Designing a minibinder against a bacterial DUF2958 domain-containing protein

This site mixes nonpolar side chains, acidic groups and glycine-bearing loops. A binder must cover the greasy parts while compensating the polar groups for any water it displaces. The binder here is a helical protein of 88 residues. All structures and binding outcomes below come from computation rather than experiment.

Target sequence: MKRKRYTPPEKPHELDTLKLLTTPAQFEVITDAMLGEEGDHFIELIDRVHATWQAIPTTYATDSKGSAAIAHLHFFLGSADWWIVEKDIDADNEGQIQAFGIADLGMGPELGYISIPELLEVGAELDFYFAKITIAEILGRCVA

Starting binder: SEIEEMKAKYIAMFKMLKAFSKAKAKKYEGSKNEALKQKFADTMKKFEESLAKFEAAEGLTEEEFDKMVIGLIDLAVKLAKILMRLAQ

Co-folded model of the target and the binder:
Amino acid sequence: MKRKRYTPPEKPHELDTLKLLTTPAQFEVITDAMLGEEGDHFIELIDRVHATWQAIPTTYATDSKGSAAIAHLHFFLGSADWWIVEKDIDADNEGQIQAFGIADLGMGPELGYISIPELLEVGAELDFYFAKITIAEILGRCVA
Amino acid sequence: SEIEEMKAKYIAMFKMLKAFSKAKAKKYEGSKNEALKQKFADTMKKFEESLAKFEAAEGLTEEEFDKMVIGLIDLAVKLAKILMRLAQ
């Protein structure tokens, strides 16, 4: 099998975002795959992840939307799920990433703060195929 | 009916959301932000009244059912946002 030699893409911001939102194992798999035969697919993936992260509204920005507010990210671990609706952009949180969203650990959904670093620490994984849905749609899925 | 079955599931979820919200609010009983504490109490009263109406409602159309569910979810989100402000 012929090995291709690729120059790593110069996407420091996209890679920074990926590192913030993925476990070390996911990060390594994706970054390795970017250098291989299907590299364009994974480069597009990190571009979408970065664009999604940039588009998430800041805390309180969706107050007027209520149940129609959009979840932009989904994390999972086994039967547990976390959906992210708003992100904290306050740099004074010392680089900690707090978010507003929905958590369902198997006991039913809760709304409130979600710590993305804590999710990653317990091994929750970013869902790369998540299609954006509303809070109302998420809660409907949880009761189903 | 399918509406009555889904109604029971939503009621169970809303009761759990109510219990969690009240438990979280206890952390802020000592808060000096009297306006936010009052806003939480007023919003919770509306949530409880709306949930009681939802429980008592019979013969709901899909449209009526959806509207009542959306209204309850709107209030649950508002409760969560008030608690987030109290936490600051």

The binder meets the target with its first and third helices. Each candidate carries one edit and is compared with the baseline, the best design so far.

1. Changing aspartate 74 to asparagine leaves predicted binding about the same. Both side chains, on the third helix, hydrogen-bond to target Ser67, including its backbone. The charge therefore seems dispensable, but the baseline keeps Asp74.

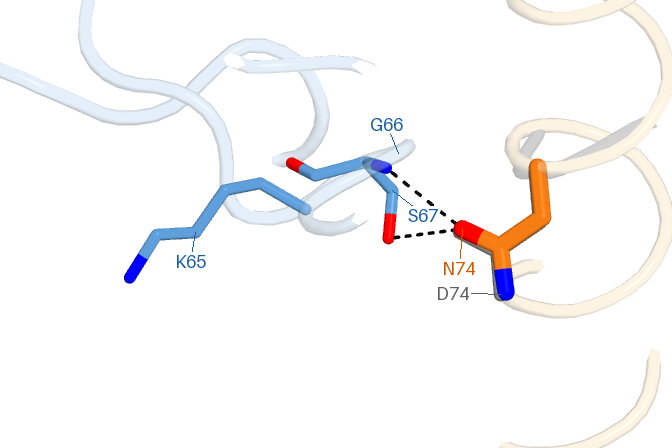
Aspartate 74 to asparagine near target Lys65, Gly66 and Ser67, with the old side chain gray, the new one orange and target residues blue. The close-ups each come from a single predicted structure, whose polar contacts are dashed; the text goes by what most predictions agree on, which may be fewer bonds.

2. The candidate carrying lysine 39 to glutamate matches the baseline in modelled binding. Neither residue, on the second helix, makes lasting contact with the target, which may explain why reversing the charge matters so little. Lys39 stays.

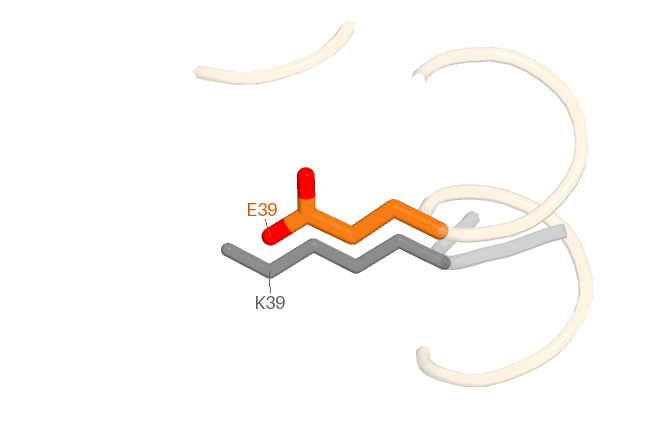
Lysine 39 to glutamate, with no target residue near enough to draw.

3. With valine 77 to glutamate, predicted affinity is far lower. Val77, on the third helix, nestles against target Gly66, Leu111 and Ile135, whereas the candidate cannot be placed reliably. Burying a carboxylate among nonpolar groups probably costs too much lost hydration. Val77 stays.

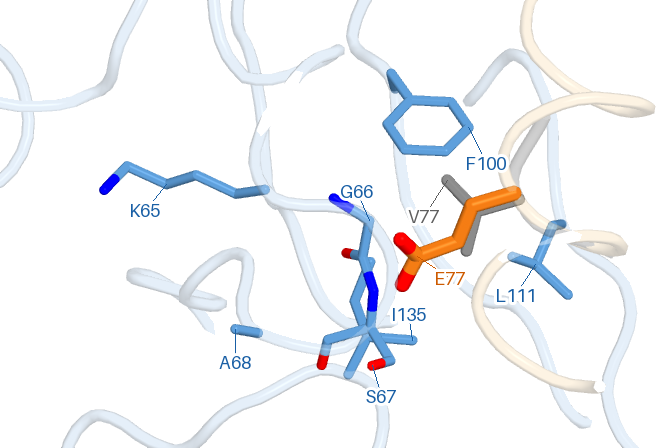
Valine 77 to glutamate, overlaid on the baseline pose near target Gly66, Leu111 and Ile135.

4. Changing leucine 17 to histidine weakens computed binding. Both residues reach from the first helix to target Leu111, but a polar ring is presumably a poorer partner for that hydrocarbon side chain. The edit is dropped.

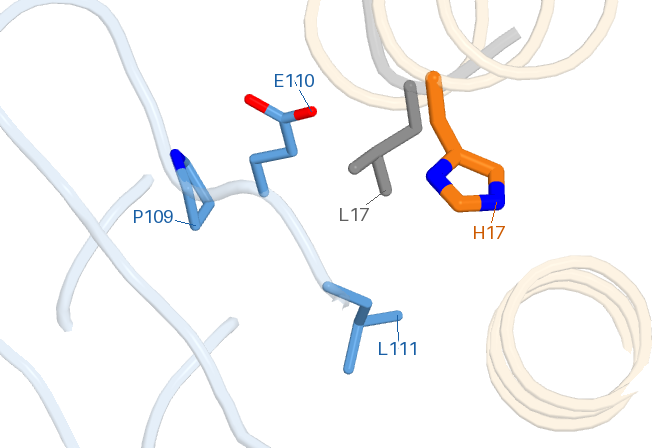
Leucine 17 to histidine near target Pro109, Glu110 and Leu111.

5. Computationally, the binder carrying lysine 24 to leucine compares unfavorably with the baseline. Lys24, on the first helix, forms a salt bridge with target Glu110 and a hydrogen bond to the Leu111 backbone. Leucine can do neither and finds no lasting partner, the likely cause of the decline. Binder Lys81 also loses contact with target Tyr60. Lys24 stays.

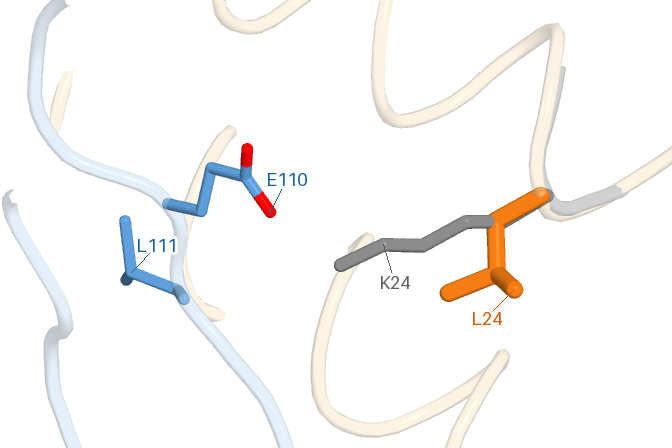
Lysine 24 to leucine near target Glu110 and Leu111.

6. Changing leucine 17 to arginine appears to impair modelled binding. Arginine hydrogen-bonds to the backbone of target Pro109 and lies against Glu110, but gives up Leu111. Together with the histidine result, this suggests that nonpolar contact is worth more here than a new polar bond. Leu17 stays.

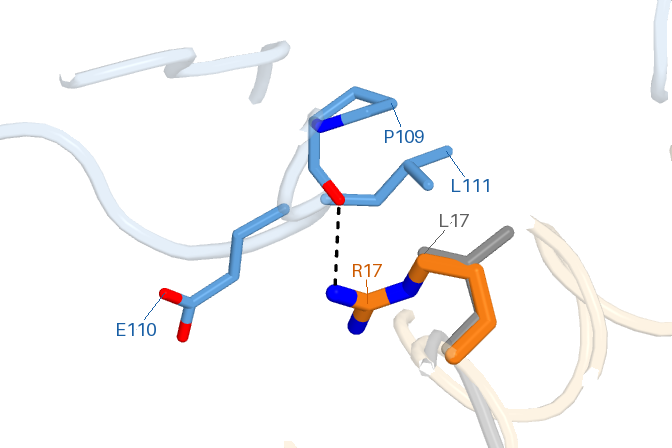
Leucine 17 to arginine near target Pro109, Glu110 and Leu111.

7. Changing aspartate 74 to isoleucine sharply impairs predicted binding. No dependable model of the complex emerges. Isoleucine cannot make the hydrogen bonds to target Ser67 that aspartate and asparagine share, so those bonds probably help anchor the binder. The edit is dropped.

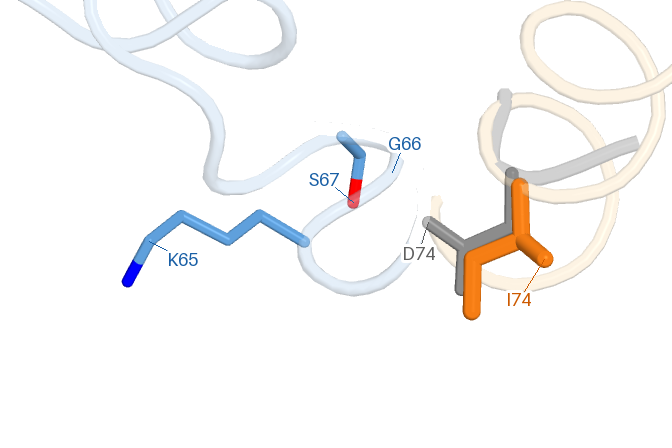
Aspartate 74 to isoleucine, overlaid on the baseline pose near target Lys65, Gly66 and Ser67.

8. The candidate carrying alanine 12 to glutamate outperforms the baseline in computed binding. Neither residue at this first-helix position touches the target consistently, so the contacts do not explain the gain. The Glu12 design becomes the baseline.

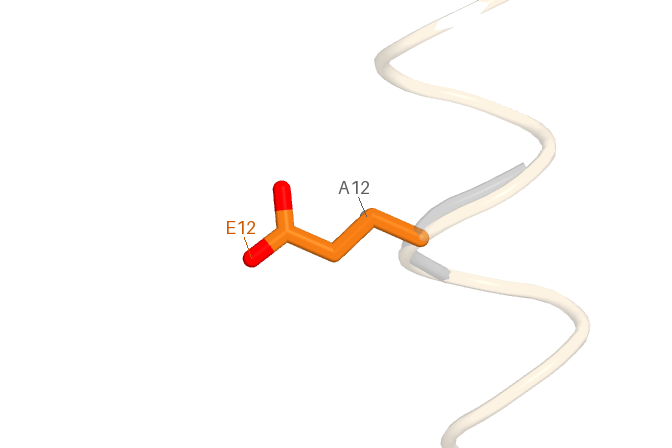
Alanine 12 to glutamate, with no target residue near enough to draw.

9. With tyrosine 10 to isoleucine, expected affinity is lower. Both residues, on the first helix, rest against target Val143. The partner is unchanged, though the broad aromatic ring may cover it better. Tyr10 stays.

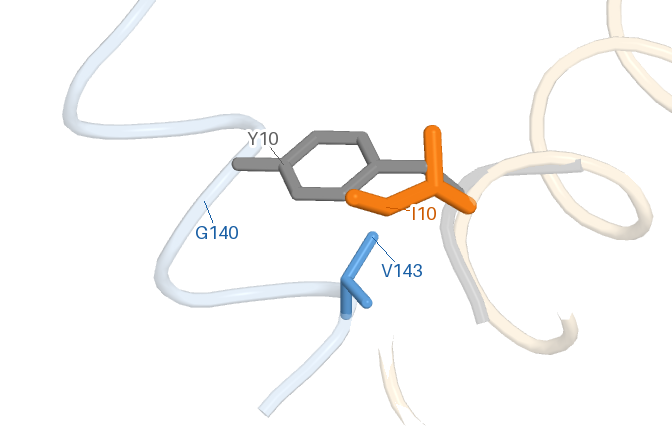
Tyrosine 10 to isoleucine near target Gly140 and Val143.

10. Changing lysine 81 to isoleucine greatly weakens predicted binding. Lys81, on the third helix, lies along target Tyr60 and Phe100 and forms salt bridges with Asp63 and Glu86. Isoleucine touches Thr62, Asp63 and Phe100, but offers the acids no polar partner and misses Tyr60.

The effect spreads: binder Met84 loses contact with target Tyr60, and binder Arg85 loses its backbone hydrogen bond to that residue. New contacts from binder Ile70 to target Ser67 and binder Ala80 to target Phe100 evidently do not compensate. Lys81 stays.

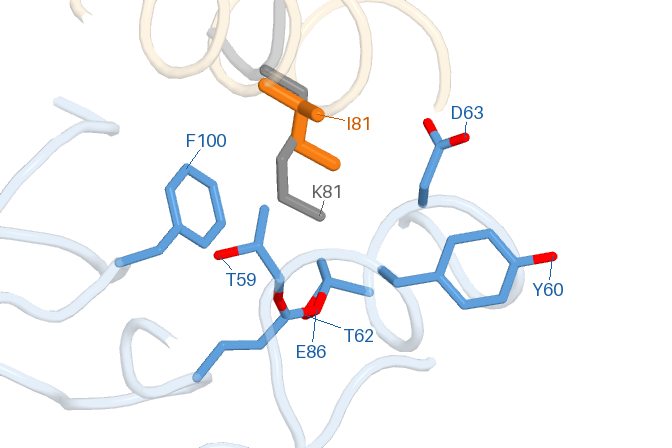
Lysine 81 to isoleucine near target Tyr60, Thr62, Asp63, Glu86 and Phe100.

11. In the calculation, the binder carrying tyrosine 10 to leucine binds less favorably than the baseline. Like isoleucine, leucine still reaches target Val143. Both results suggest that tyrosine offers something smaller aliphatic groups lack, although the contacts do not show what. The edit is dropped.

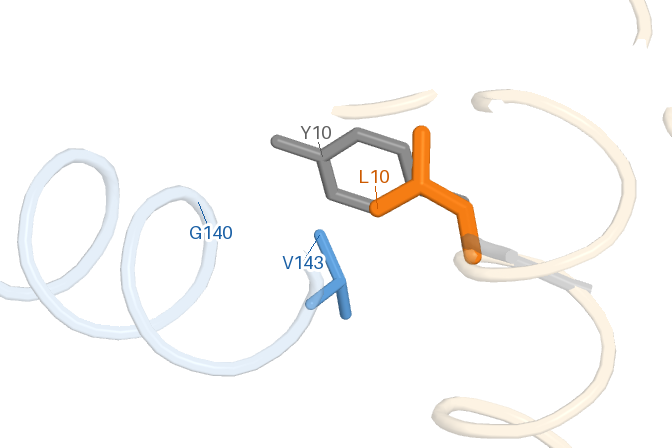
Tyrosine 10 to leucine near target Gly140 and Val143.

12. Changing phenylalanine 20 to arginine appears to improve modelled binding. Phe20, on the first helix, leans against target Glu110. Arginine instead hydrogen-bonds to the backbone of the target loop at Met107, Gly108 and Pro109, while binder Met16 comes into contact with Gly108 and Pro109. Backbone carbonyls accept hydrogen bonds, so a flexible donor plausibly suits this loop better than a phenyl ring. Arg20 joins Glu12 in the baseline.

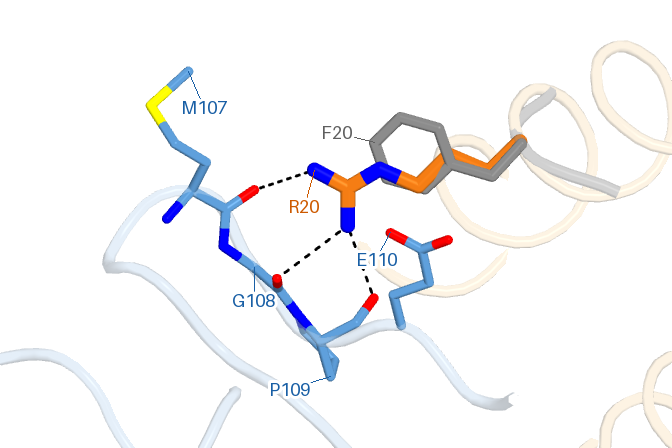
Phenylalanine 20 to arginine near target Met107, Gly108, Pro109 and Glu110.

13. Predicted binding is essentially unchanged by phenylalanine 65 to leucine. Neither residue at this third-helix position holds a contact with the target. Binder Tyr10 newly touches target Gly140, without clear benefit. Phe65 stays.

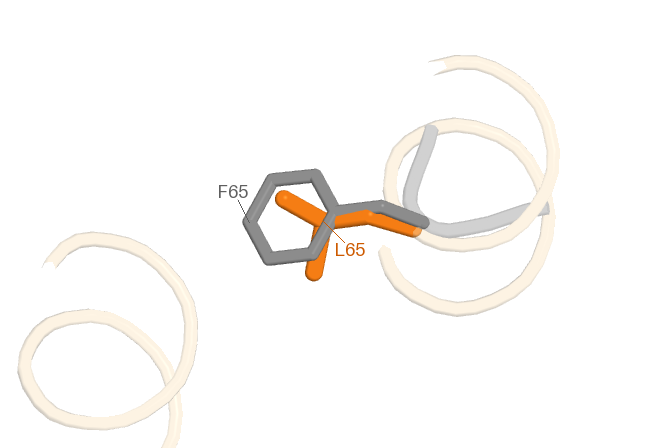
Phenylalanine 65 to leucine, with no target residue near enough to draw.

14. The candidate carrying arginine 20 to glutamine is computed to bind about as well as the baseline. Glutamine keeps the hydrogen bond to the target Pro109 backbone and rests against Glu110, but loses the bonds to Met107 and Gly108. A neutral donor thus seems sufficient. Arg20 stays.

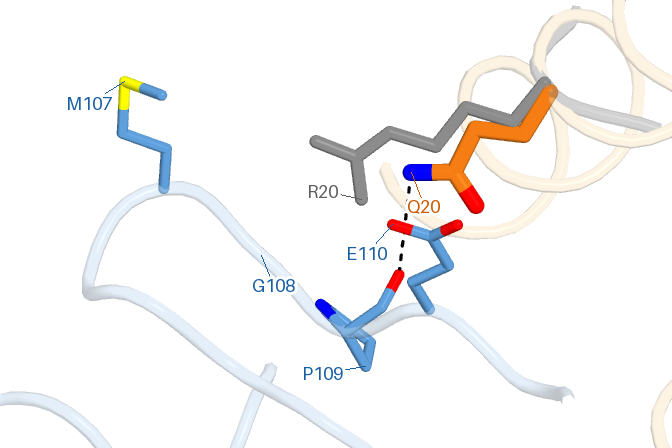
Arginine 20 to glutamine near target Met107, Gly108, Pro109 and Glu110.

15. With methionine 16 to isoleucine, predicted affinity is similar. Met16, on the first helix, sits against target Gly108 and Pro109, whereas isoleucine only grazes these and Met107. Close packing here apparently contributes little. Met16 stays.

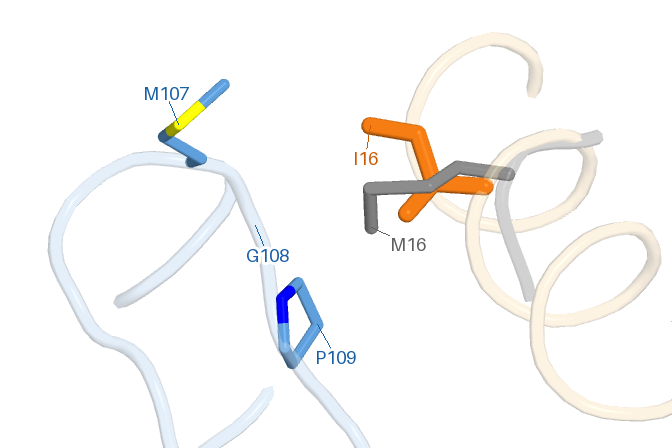
Methionine 16 to isoleucine near target Met107, Gly108 and Pro109.

16. Changing lysine 81 to tyrosine leaves computed binding much as it is. The salt bridges disappear, but tyrosine spans target Tyr60, Asp63, Glu86 and Phe100 and hydrogen-bonds to Glu86. Binder Ala80 also gains contact with target Phe100. Set beside isoleucine, this suggests that the position needs reach and a polar tip more than a charge. Lys81 stays.

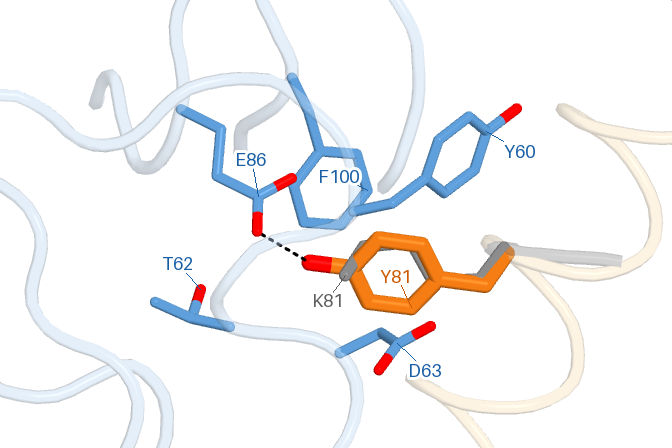
Lysine 81 to tyrosine near target Tyr60, Asp63, Glu86 and Phe100.

17. In the model, the binder carrying methionine 16 to histidine binds comparably to the baseline. Histidine retains contact with target Gly108 and Pro109 and adds a hydrogen bond to the Pro109 backbone. Meanwhile, binder Arg20 exchanges its bonds to the loop for a salt bridge with target Glu110. Gains and losses may roughly cancel, and the edit is not kept.

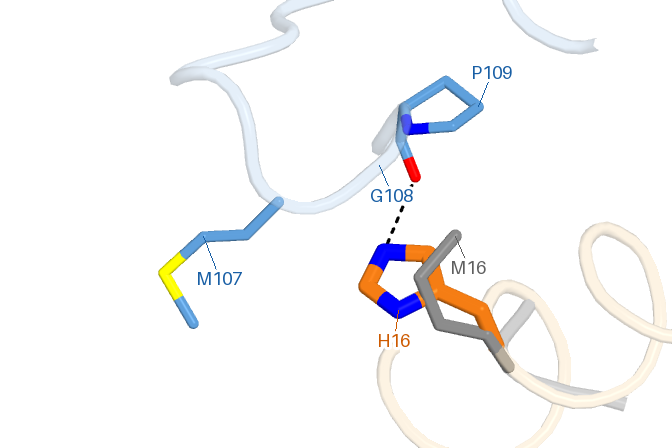
Methionine 16 to histidine near target Met107, Gly108 and Pro109.

The best design overall is candidate 12, which combines alanine 12 to glutamate with phenylalanine 20 to arginine. It is predicted to bind far better than the starting binder, and its interface is modelled with confidence.

Final binder: SEIEEMKAKYIEMFKMLKARSKAKAKKYEGSKNEALKQKFADTMKKFEESLAKFEAAEGLTEEEFDKMVIGLIDLAVKLAKILMRLAQ

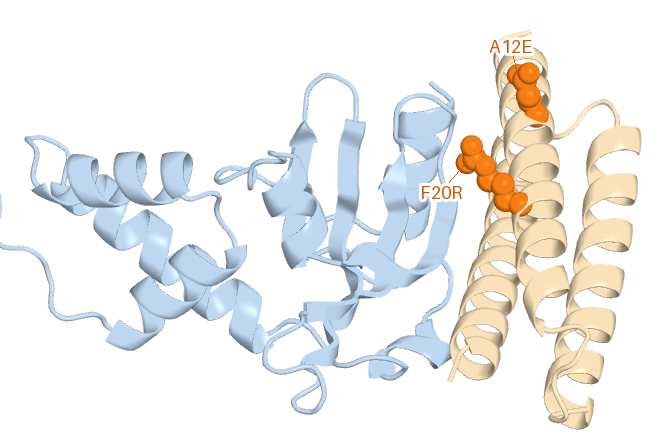
The final complex, with the target pale blue, the binder pale orange and the changed side chains, Glu12 and Arg20, as orange spheres.

What does this target want? The predictions favor nonpolar binder residues Leu17 and Val77 against target Leu111 and its surroundings, and tyrosine at binder position 10 against target Val143. Binder Lys9, Met13, Ile73, Ala80, Met84 and Arg85 complete much of the interface, but their preferences are untested.

Around that nonpolar patch, the predictions favor well-placed polar groups. Binder position 74 takes aspartate or asparagine for target Ser67, and position 81 takes lysine or tyrosine, spanning target Tyr60 and Phe100 with a donor for Glu86. Position 24 favors lysine for target Glu110, and position 20 favors arginine or glutamine for the backbone around target Pro109. Position 16 is tolerant, and Glu12 helps for reasons the contacts leave open.

The models argue against a buried acid at binder position 77, polar replacements at 17, smaller aliphatic residues at 10, and purely nonpolar side chains at 20, 24, 74 and 81. The largest predicted penalties fall at 74, 77 and 81, all on the binder's third helix.